Nanobody variants against bacterial DNA ligase

The target, bacterial DNA ligase (possibly a single domain): MVEQLRACGMTWDEGERTAQAPKPLAGKTVVLTGTLPTLSRDQAKDRLEAAGAKVAGSVSKKTHYVVAGADAGSKLDKAREFGVKVLDEAGLFALLDGAGVDDPPNPEKTDDRA

The starting nanobody, numbered sequentially along its chain: QLQLVESGGGLVQPGGSLRLSCEASGFTVRNSLMYWYRQAPGKQRELVAFINRRGETVYADSVKGRFTISRDNAKNTVYLQMNSLRPEDTAIYYCAKIANTYGDFFHYWGKGTPVTVSS

Here is the predicted structure of the unmutated complex.
């Protein structure tokens, strides 16, 4: 535990300004479909909710991401119909990491779908 | 140009070990999420292992306890140590990085390195 590192944090009226990790997916709605290769659906849901996302059961125009595993079925079709962004599990991990786009434009990189 | 070059694949007997390497250029593995996938004949490409920028790792259930992903930031290289290999591990193994362009996520793939596990 980090109490020893925080013991001297009582130096002024407003208490400790320790960084609380911002919730990178606050306000985002994510749908899970299919079988993910490393996480169960419950594990993926838990990680998304910890990051502030809502995990919905169906795809709508308000859905921000669909995470599709093997045998994804009709929810993937709905995502394409509504223009909702589709990720595989690796894309889910990138989303959860909060990593922004720091890759320069590179036409060759767009040949592969996530 | 981003480039990923895998090596270390080959033919190995069941129970054997292989260490795959993925040399990256055009970006740093230290600041990247790095992935190993595999594709067996007639199967979809599947995620095998993942390492994030903090060094946290996740593995497919079929390889947990047998495979280890790691990286060497000085060599800009990611590794997959594969132990206790089984015939079911036979596949082409791919290193990958994911780019995020305006919320659209795309893989950069290496060329792959074939692994065959057979008697």
């Amino acid at each position: 535990m980090v109490e020893q590192l925080r013991a001297c944090g009582m130096t002024w009226d407003e208490g400790e300004r320790t960084a609380q990790a911002p919730k990178p997916l606050a306000g985002k709605t994510v749908v899970l479909t299919g079988t993910l290769p490393t996480l169960s659906r419950d594990q993926a849901k838990d990680r998304l909710e910890a990051a502030g996302a809502k995990v919905a059961g169906s795809v709508s125009k308000k859905t921000h991401y669909v995470v599709a595993g093997a045998d994804a079925g009709s929810k993937l079709d709905k995502a394409r119909e509504f223009g909702v962004k589709v990720l595989d599990e690796a894309g889910l991990f990138a989303l959860l990491d909060g990593a922004g786009v720091d890759d320069p434009p590179n036409p060759e990189k767009t040949d592969d779908r996530a | 140009q981003l480039q990923l070059v895998e090596s270390g694949g080959g033919l190995v007997q069941p129970g054997g070990s292989l260490r795959l390497s993925c040399e990256a250029s055009g970006f740093t593995v230290r600041n990247s999420l790095m992935y190993w996938y595999r594709q067996a004949p007639g199967k979809q490409r599947e995620l095998v292992a993942f390492i994030n920028r903090r060094g946290e790792t996740v593995y497919a259930d079929s390889v947990k306890g047998r495979f280890t992903i790691s990286r060497d930031n000085a060599k800009n290289t990611v590794y997959l140590q594969m132990n206790s290999l089984r015939p079911e591990d036979t596949a082409i193994y791919y290193c990958a990085k994911i780019a995020n362009t305006y919320g659209d996520f795309f893989h950069y793939w290496g060329k792959g390195t074939p692994v065959t596990v057979s008697s």

Every structure here is modelled, and every verdict on binding is a prediction drawn from those models rather than a measurement.

Is the Tyr35Ile + Phe50Tyr + His107Val variant predicted to be a poorer binder than the starting nanobody? Yes, a poorer one, so the start remains the parent sequence, the best design so far. In the parent, Tyr35 in CDR1 rests on target Ala90 and hydrogen-bonds to its backbone, Phe50 in CDR2 meets target Phe93, and His107 in CDR3 hydrogen-bonds to target Asp88. The variant cannot be placed reliably. Valine has no polar group to offer that aspartate, which may contribute, but this trial cannot separate the mutations.

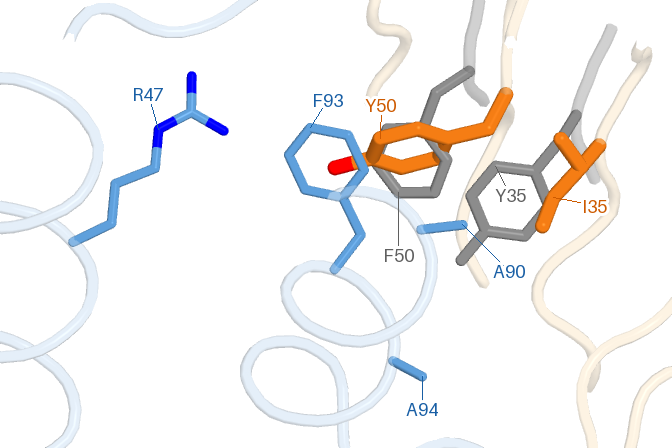
Phe50Tyr and Tyr35Ile near target Ala90 and Phe93, with old side chains gray, new ones orange and target residues blue. Only one of the repeated predictions is pictured each time, with dashes for its possible hydrogen bonds; the description keeps to bonds found in a majority of the models.

What does Tyr35Met + His107Trp do to predicted affinity? It lowers it, and the parent sequence stays. Again no dependable binding arrangement emerges. Methionine lacks the hydroxyl that reaches the backbone of target Ala90, and tryptophan may be too bulky to take over histidine's bond to target Asp88.

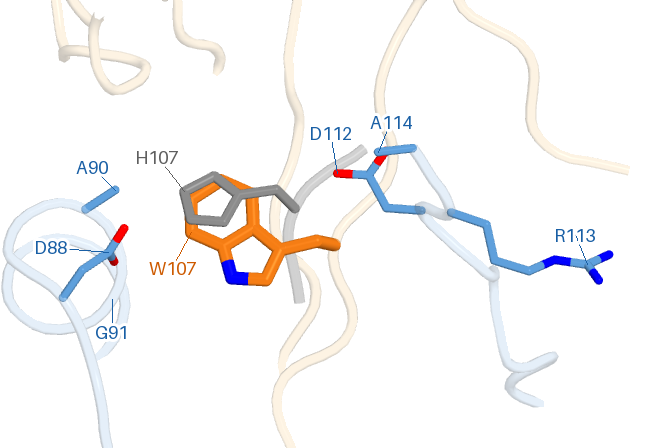
His107Trp beside target Asp88, Ala90 and Asp112.

Would Tyr35Ile + Phe50Val + His107Lys be considered affinity-maturing? Yes, it matures predicted affinity and gives the new parent sequence. The smaller Ile35 and Val50 still meet target Ala90 and Phe93, respectively, while Lys107 turns the hydrogen bond with target Asp88 into a salt bridge. The nanobody shifts: its Tyr37 leaves target Ala90, and its Arg54 and Lys97 pair with target Asp97 and Asp102. Better charge matching on this acidic surface is a plausible cause. Ile35 also appears in the weaker first variant, so its own effect is unclear.

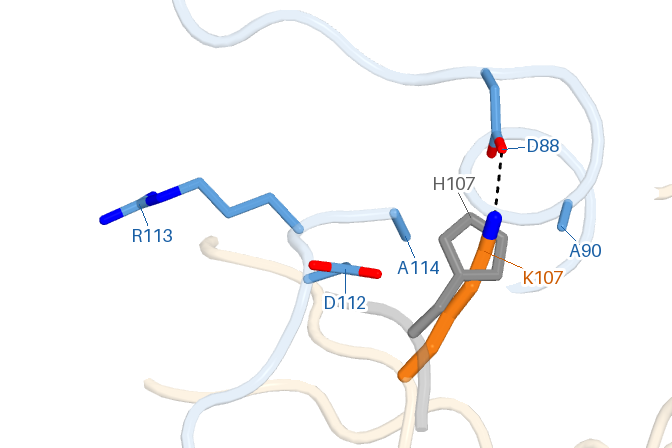
His107Lys beside target Asp88, Ala90 and Asp112.

Is the Leu33Pro + Lys107Leu variant expected to bind more poorly than the parent sequence? Yes, far more poorly, and it is dropped. In the parent, Leu33 of CDR1 lies against target Phe93 and Ala94, and Lys107 pairs with target Asp88. The variant has no trustworthy placement, but leucine cannot form a salt bridge, and proline may distort the backbone at a hydrophobic contact.

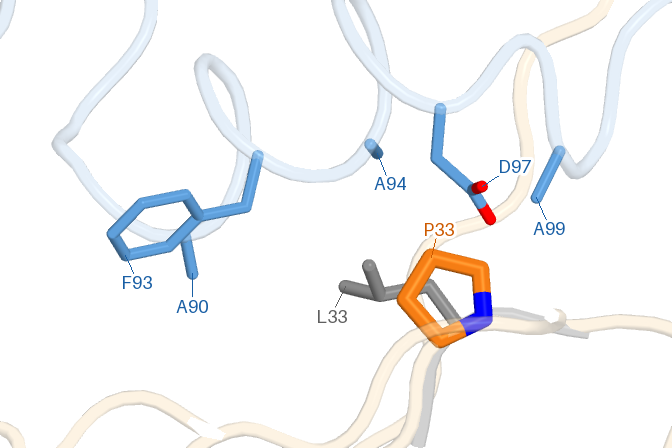
Leu33Pro near target Phe93, Ala94 and Asp97.

What does Arg53Leu + Tyr59Phe + Tyr108Trp do to affinity? It lowers it in the prediction, leaving the parent sequence in place. Arg53 in CDR2 lies along target Asp97 and Ala99, its backbone bonding to the aspartate. Binder Tyr59 only grazes target Thr38, and Tyr108 leans on target Asp111. The new contacts are uncertain, though removing a positive charge beside an acidic residue is a reasonable suspect.

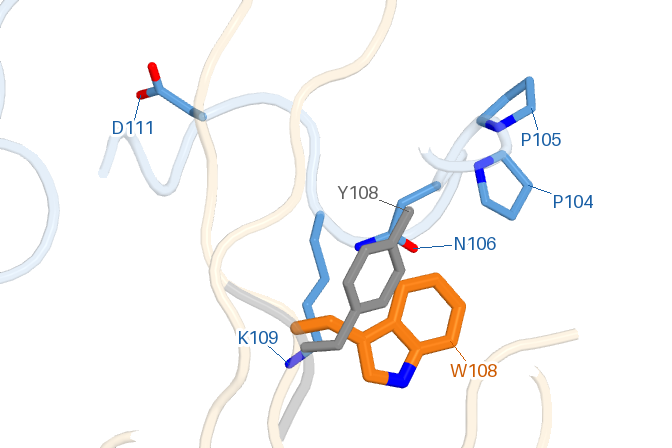
Tyr108Trp near target Asn106, Lys109 and Asp111.

Would Leu33Tyr + Phe105Tyr count as affinity maturation? No, it erodes predicted affinity severely and is not kept. Phe105 in CDR3 nestles among target Tyr65, Leu87, Ala94 and Leu95, while Leu33 covers neighbouring target Phe93 and Ala94. Both mutations bring a hydroxyl to a largely nonpolar surface, where burying it without a partner would be costly. That remains an inference, since the variant's position is unresolved.

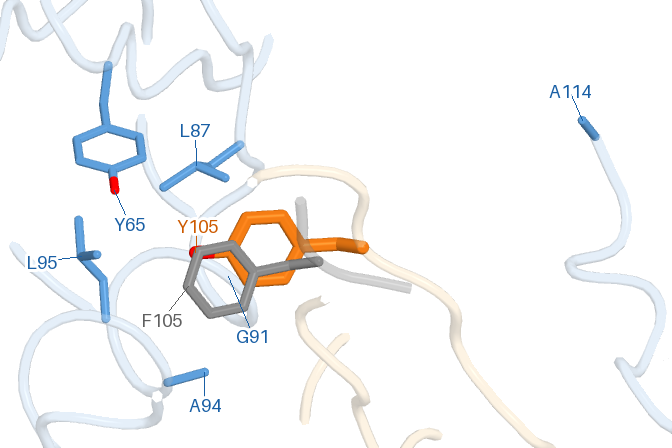
Phe105Tyr among target Tyr65, Leu87, Ala94 and Leu95.

Is the Val58Asn + Tyr59Ser variant a poorer binder than the parent sequence? No, it is predicted to be a better one, and both CDR2 mutations carry forward. Asn58 keeps valine's contact with target Phe93 and adds target Thr38, while Ser59, like the tyrosine, only skims the surface. The backbone of binder Asp61 gains a hydrogen bond to that of target Pro37, suggesting that this stretch settles closer to the target loop.

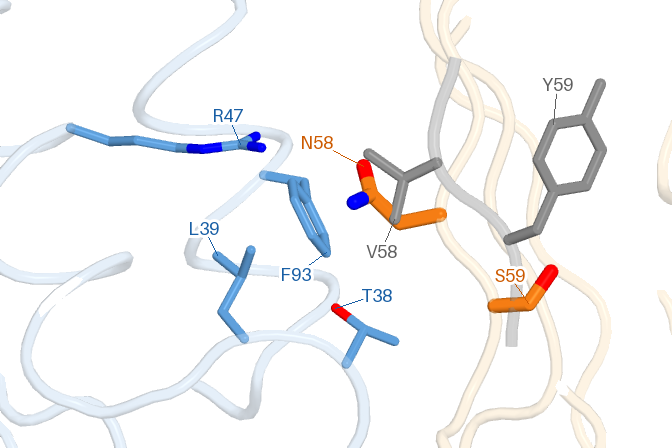
Val58Asn and Tyr59Ser near target Thr38, Leu39 and Phe93.

How does Asn58Glu + Ser59Tyr + Lys107Asn affect predicted affinity? It lowers it sharply, so the parent sequence stands. Glu58 trades contact with target Thr38 for a salt bridge to target Arg47, and Tyr59 remains peripheral. Asn107, however, loses the bridge to target Asp88 and finds no lasting partner, while binder Phe105 parts from target Tyr65. The new charge pair apparently cannot make up for these losses.

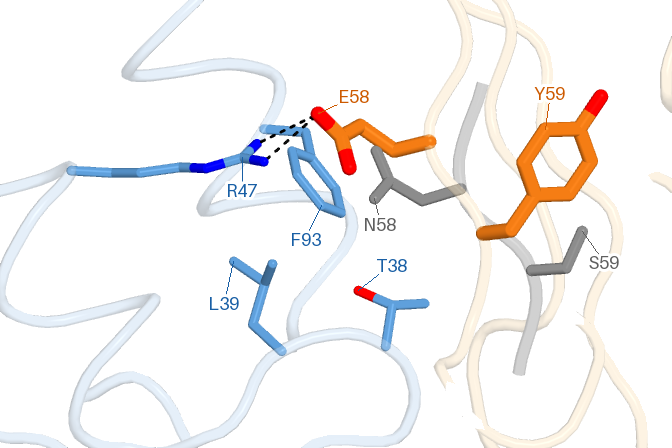
Asn58Glu and Ser59Tyr near target Thr38, Arg47 and Phe93.

Would Asn52Leu + Lys107His be an affinity-maturing change? Yes, computed affinity improves, and this becomes the parent sequence. Asn52 in CDR2 hardly reaches target Asp97, whereas Leu52 joins the nonpolar cluster around target Phe93. His107 gives up the salt bridge and only brushes target Asp88. Elsewhere, binder Glu56 pairs with target Arg47 and binder Ile98 meets target Ala90. These gains probably outweigh the lost bridge, so the trial does not show that histidine itself beats lysine.

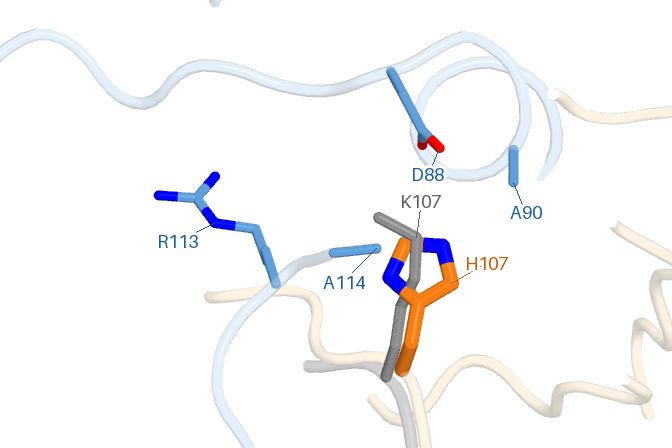
Lys107His beside target Asp88 and Ala90.

Does Arg53Val + Ile98Val make a poorer binder than the parent sequence? Yes, by prediction, and it is set aside. Val53 retains the backbone bond and contact with target Asp97 but loses arginine's reach to target Ala99 and its salt bridge with target Asp102. In CDR3, Val98 keeps target Ala94 and loses target Ala90. Both replacements seem too short to do their predecessors' work.

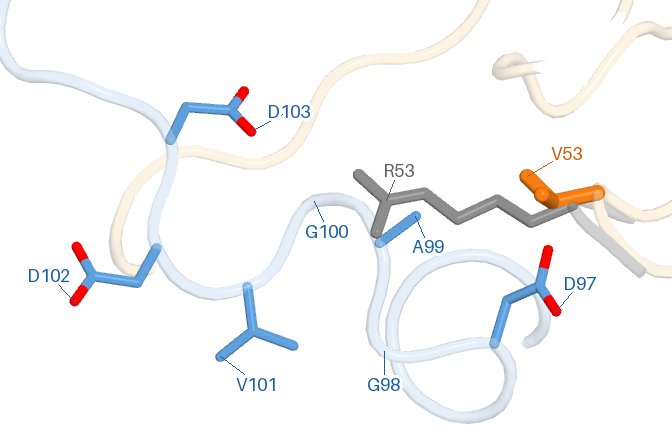
Arg53Val near target Asp97, Ala99 and Asp102.

What does Ile98Arg + Tyr108Leu do to modelled affinity? It lowers it greatly, and neither mutation is retained. Ile98 spans target Ala90 and Ala94, whereas Arg98 lies on target Gly91 and Ala94. Leu108 loses tyrosine's faint contact with target Asn106 and Thr110. The likelier problem is arginine, which brings a charge to a helix face with nothing to balance it.

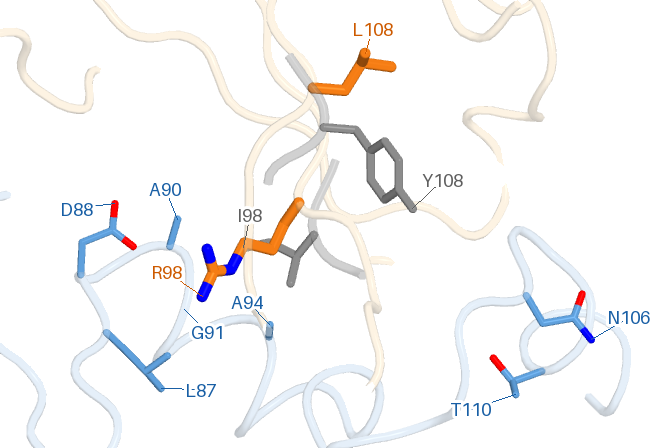
Ile98Arg and Tyr108Leu with target Ala90, Gly91, Ala94, Asn106 and Thr110.

Would Arg54Gln + Tyr108Trp mature affinity? No, predicted affinity stays about flat, and the parent sequence is kept. In this parent Arg54 has no persistent partner, and Gln54 merely grazes target Asp97. Trp108 exchanges glancing contacts with target Asn106 and Thr110 for an equally light touch on target Lys109. Both positions appear marginal enough to tolerate these substitutions.

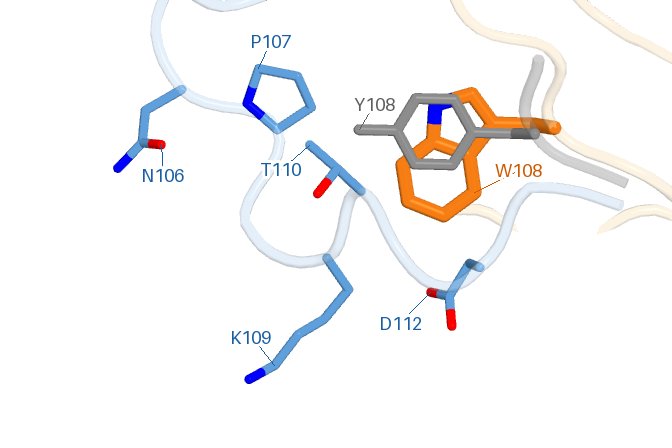
Tyr108Trp near target Asn106, Lys109 and Thr110.

Is the Arg53Lys + Phe105Asn variant a poorer binder than the parent sequence? Yes, it is computed to be poorer and goes no further. Lys53 still touches target Asp97 but lacks arginine's backbone bond to it and the bridge to target Asp102, so keeping the charge does not guarantee the contacts. Asn105 abandons the patch around target Leu87 and Leu95, and the nanobody moves. A small polar amide is presumably a poor substitute for a phenyl ring there.

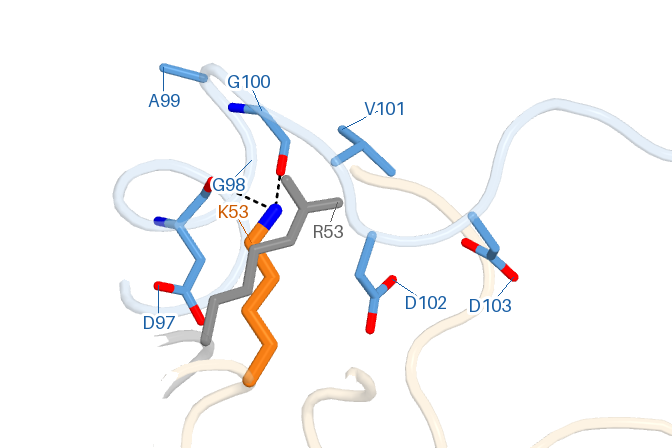
Arg53Lys near target Asp97, Ala99 and Asp102.

What happens to affinity with Val50Phe + Asn58Lys + Ile98Val + Asn100Arg? It is predicted to fall, so the parent sequence is unchanged. Phe50 stays on target Phe93, but Lys58 leaves target Thr38 for that ring and puts its positive charge near target Arg47. Val98 loses target Ala90, and Arg100 loses asparagine's bond to the backbone of target Gly100. The nanobody shifts, and the bridge from its Glu56 to target Arg47 is among the other losses. Charge repulsion may contribute, though no mutation is tested alone.

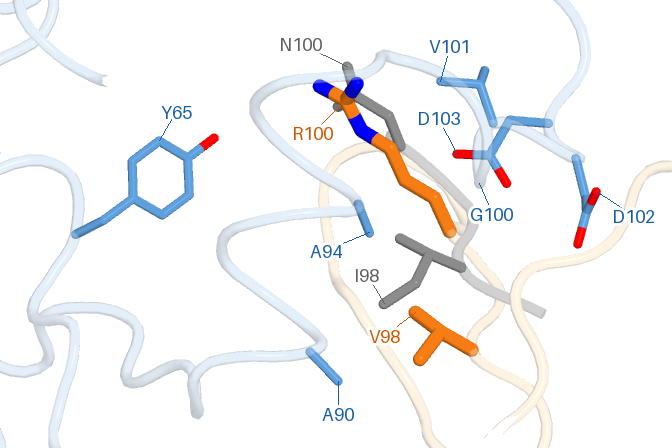
Asn100Arg and Ile98Val near target Ala90, Ala94, Gly100 and Asp103.

Would Leu33Asp + Leu52Lys + Ile98Asn + Gly103Asp be considered affinity-maturing? No, it erodes expected affinity drastically and is discarded. The parent's Leu33, Leu52 and Ile98 together cover target Ala90, Phe93 and Ala94, while the backbone of its Gly103 bonds to target Tyr65 and Lys85. No credible complex is obtained for the variant. Its charged and polar groups would probably have to shed water against the nonpolar helix face for little return.

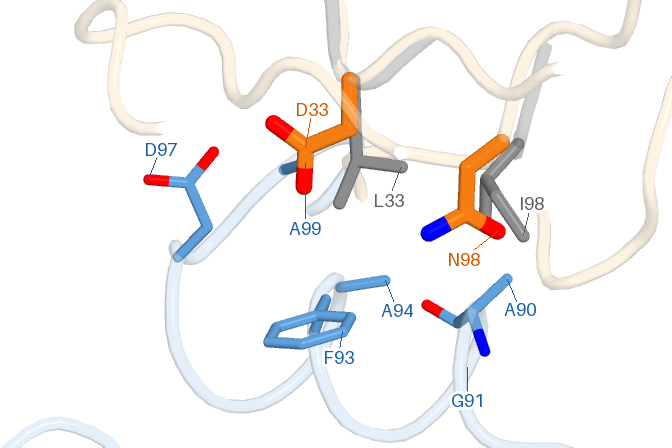
Ile98Asn and Leu33Asp, overlaid on the parent's pose, near target Ala90, Phe93 and Ala94.

Is the Asn58Leu + Ser59Tyr + Ala99Thr + Asn100Arg variant a poorer binder than the parent sequence? No, it is modelled as a better binder and takes over as parent. Leu58 extends from target Thr38 to target Leu39 and Phe93, a setting that should suit a nonpolar side chain, while Tyr59 stays at the fringe. In CDR3, Thr99 presses on target Asp103, which alanine scarcely reaches. Arg100 bonds to the backbone of target Ala99 instead of target Gly100, and uses its own backbone to bond to target Asp103. Binder His107 regains its bond to target Asp88, although binder Ala60 and Asp61 release target Pro37. The gain could come from either loop.

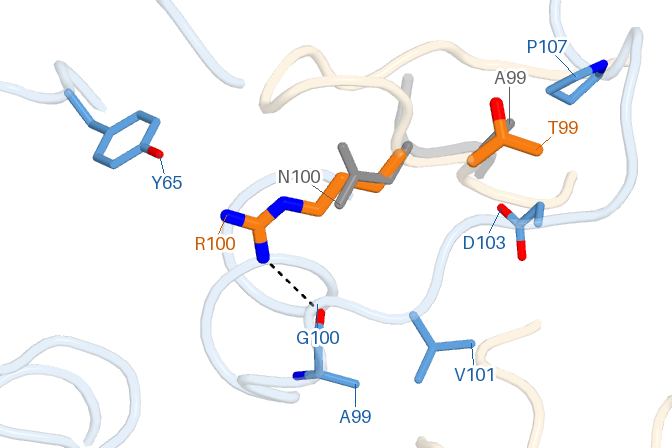
Asn100Arg and Ala99Thr near target Ala99, Gly100 and Asp103.

What does Leu33Phe + Phe105Met do to predicted affinity? It lowers it, and the parent sequence holds. Phe33 keeps target Phe93 and Ala94 and adds target Ala90, while Met105 keeps target Leu87, Ala94 and Leu95 and adds target Gly91. Binder Gly103 loses its backbone bond to target Lys85, but otherwise the contacts do not explain the decline.

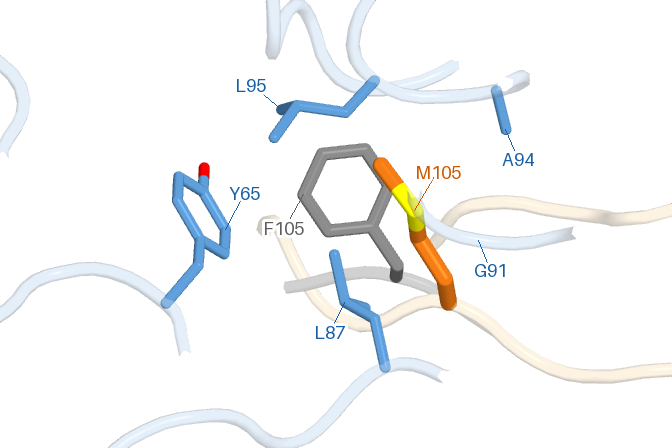
Phe105Met among target Leu87, Gly91, Ala94 and Leu95.

Would Ile35Tyr + Val50Phe be an affinity-maturing change? Yes, it matures predicted affinity and becomes the parent sequence. Tyr35 rests on target Ala90 as isoleucine does, while Phe50 spreads beyond target Phe93 to target Thr38, Glu89 and Ala90. Binder Arg45 gains a salt bridge to target Asp112, binder Tyr37 loses its bond to target Asp88, and CDR3 rearranges its hydrogen bonds. Fuller packing may explain the gain. These same rings are removed in the favorable third trial, so their value may depend on their neighbours.

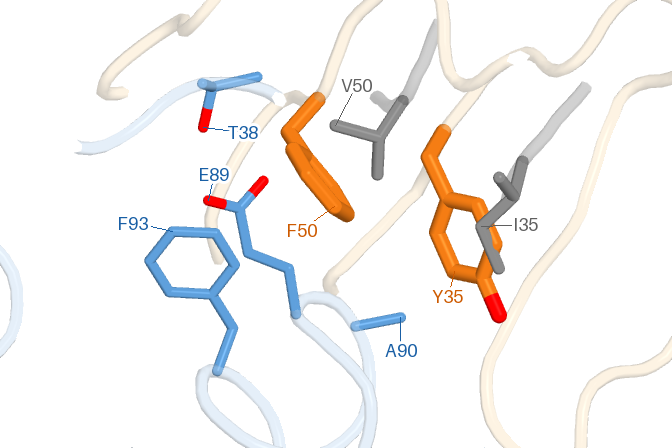
Val50Phe and Ile35Tyr near target Thr38, Glu89, Ala90 and Phe93.

Is the Tyr35Leu + Phe50His + Glu56Gln + His107Tyr variant a poorer binder than the parent sequence? Yes, it is predicted to be much poorer and is not adopted. Leu35 still meets target Ala90, and Tyr107 still bonds to target Asp88 but gives up histidine's hold on target Asp112 and Ala114. His50 bonds to target Glu89 while losing target Thr38 and Ala90, and neutral Gln56 cannot keep the salt bridge to target Arg47. The nanobody repositions, and its Arg45 separates from target Asp112. Lost charge pairs and thinner packing plausibly act together.

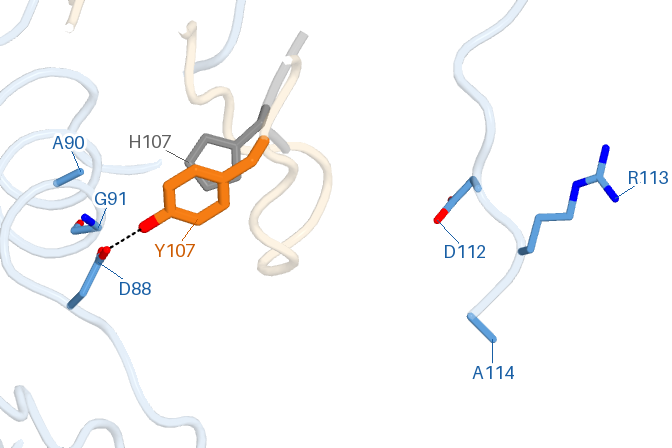
His107Tyr beside target Asp88, Gly91, Asp112 and Ala114.

The best design overall is the parent sequence produced by Ile35Tyr + Val50Phe. It differs from the start by Asn52Leu + Val58Leu + Ala99Thr + Asn100Arg, has a confidently modelled interface, and is predicted to bind far better.

Its sequence: QLQLVESGGGLVQPGGSLRLSCEASGFTVRNSLMYWYRQAPGKQRELVAFILRRGETLYADSVKGRFTISRDNAKNTVYLQMNSLRPEDTAIYYCAKITRTYGDFFHYWGKGTPVTVSS

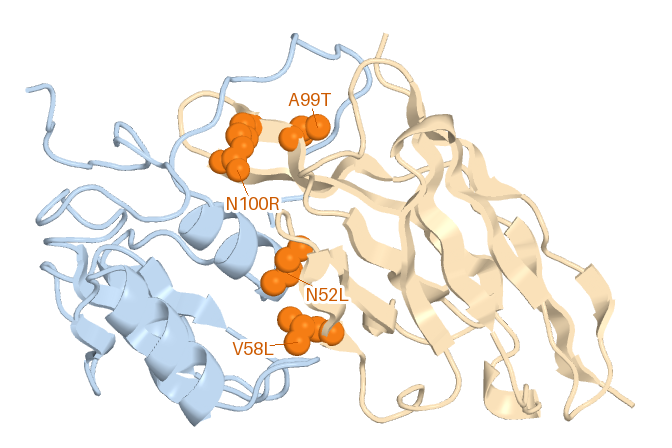
The whole final complex, with the target pale blue, the binder pale orange and side chains that differ from the start as orange spheres.

Above all, the predictions favor nonpolar cover for the target helix bearing Ala90, Phe93 and Ala94. Binder Leu33, Phe50, Leu52 and Leu58 surround the phenylalanine, Tyr35 and Ile98 cover the alanines between them, and Phe105 reaches the patch at target Leu87 and Leu95. Around this core they favor complementary polar groups: histidine or lysine at binder position 107 for target Asp88, Arg53 beside target Asp97, Glu56 opposite target Arg47, and Thr99 with Arg100 along the target loop containing Asp103.

They disfavor charged or small polar residues at binder positions 33, 98 and 105, and a positive charge at binder position 58, near target Arg47. Even variants carrying the conservative Phe33, Val98 or Met105 are predicted to bind less well, so shape seems to matter alongside hydrophobicity. Because every trial combines mutations, these preferences are better supported as a set than at any single position.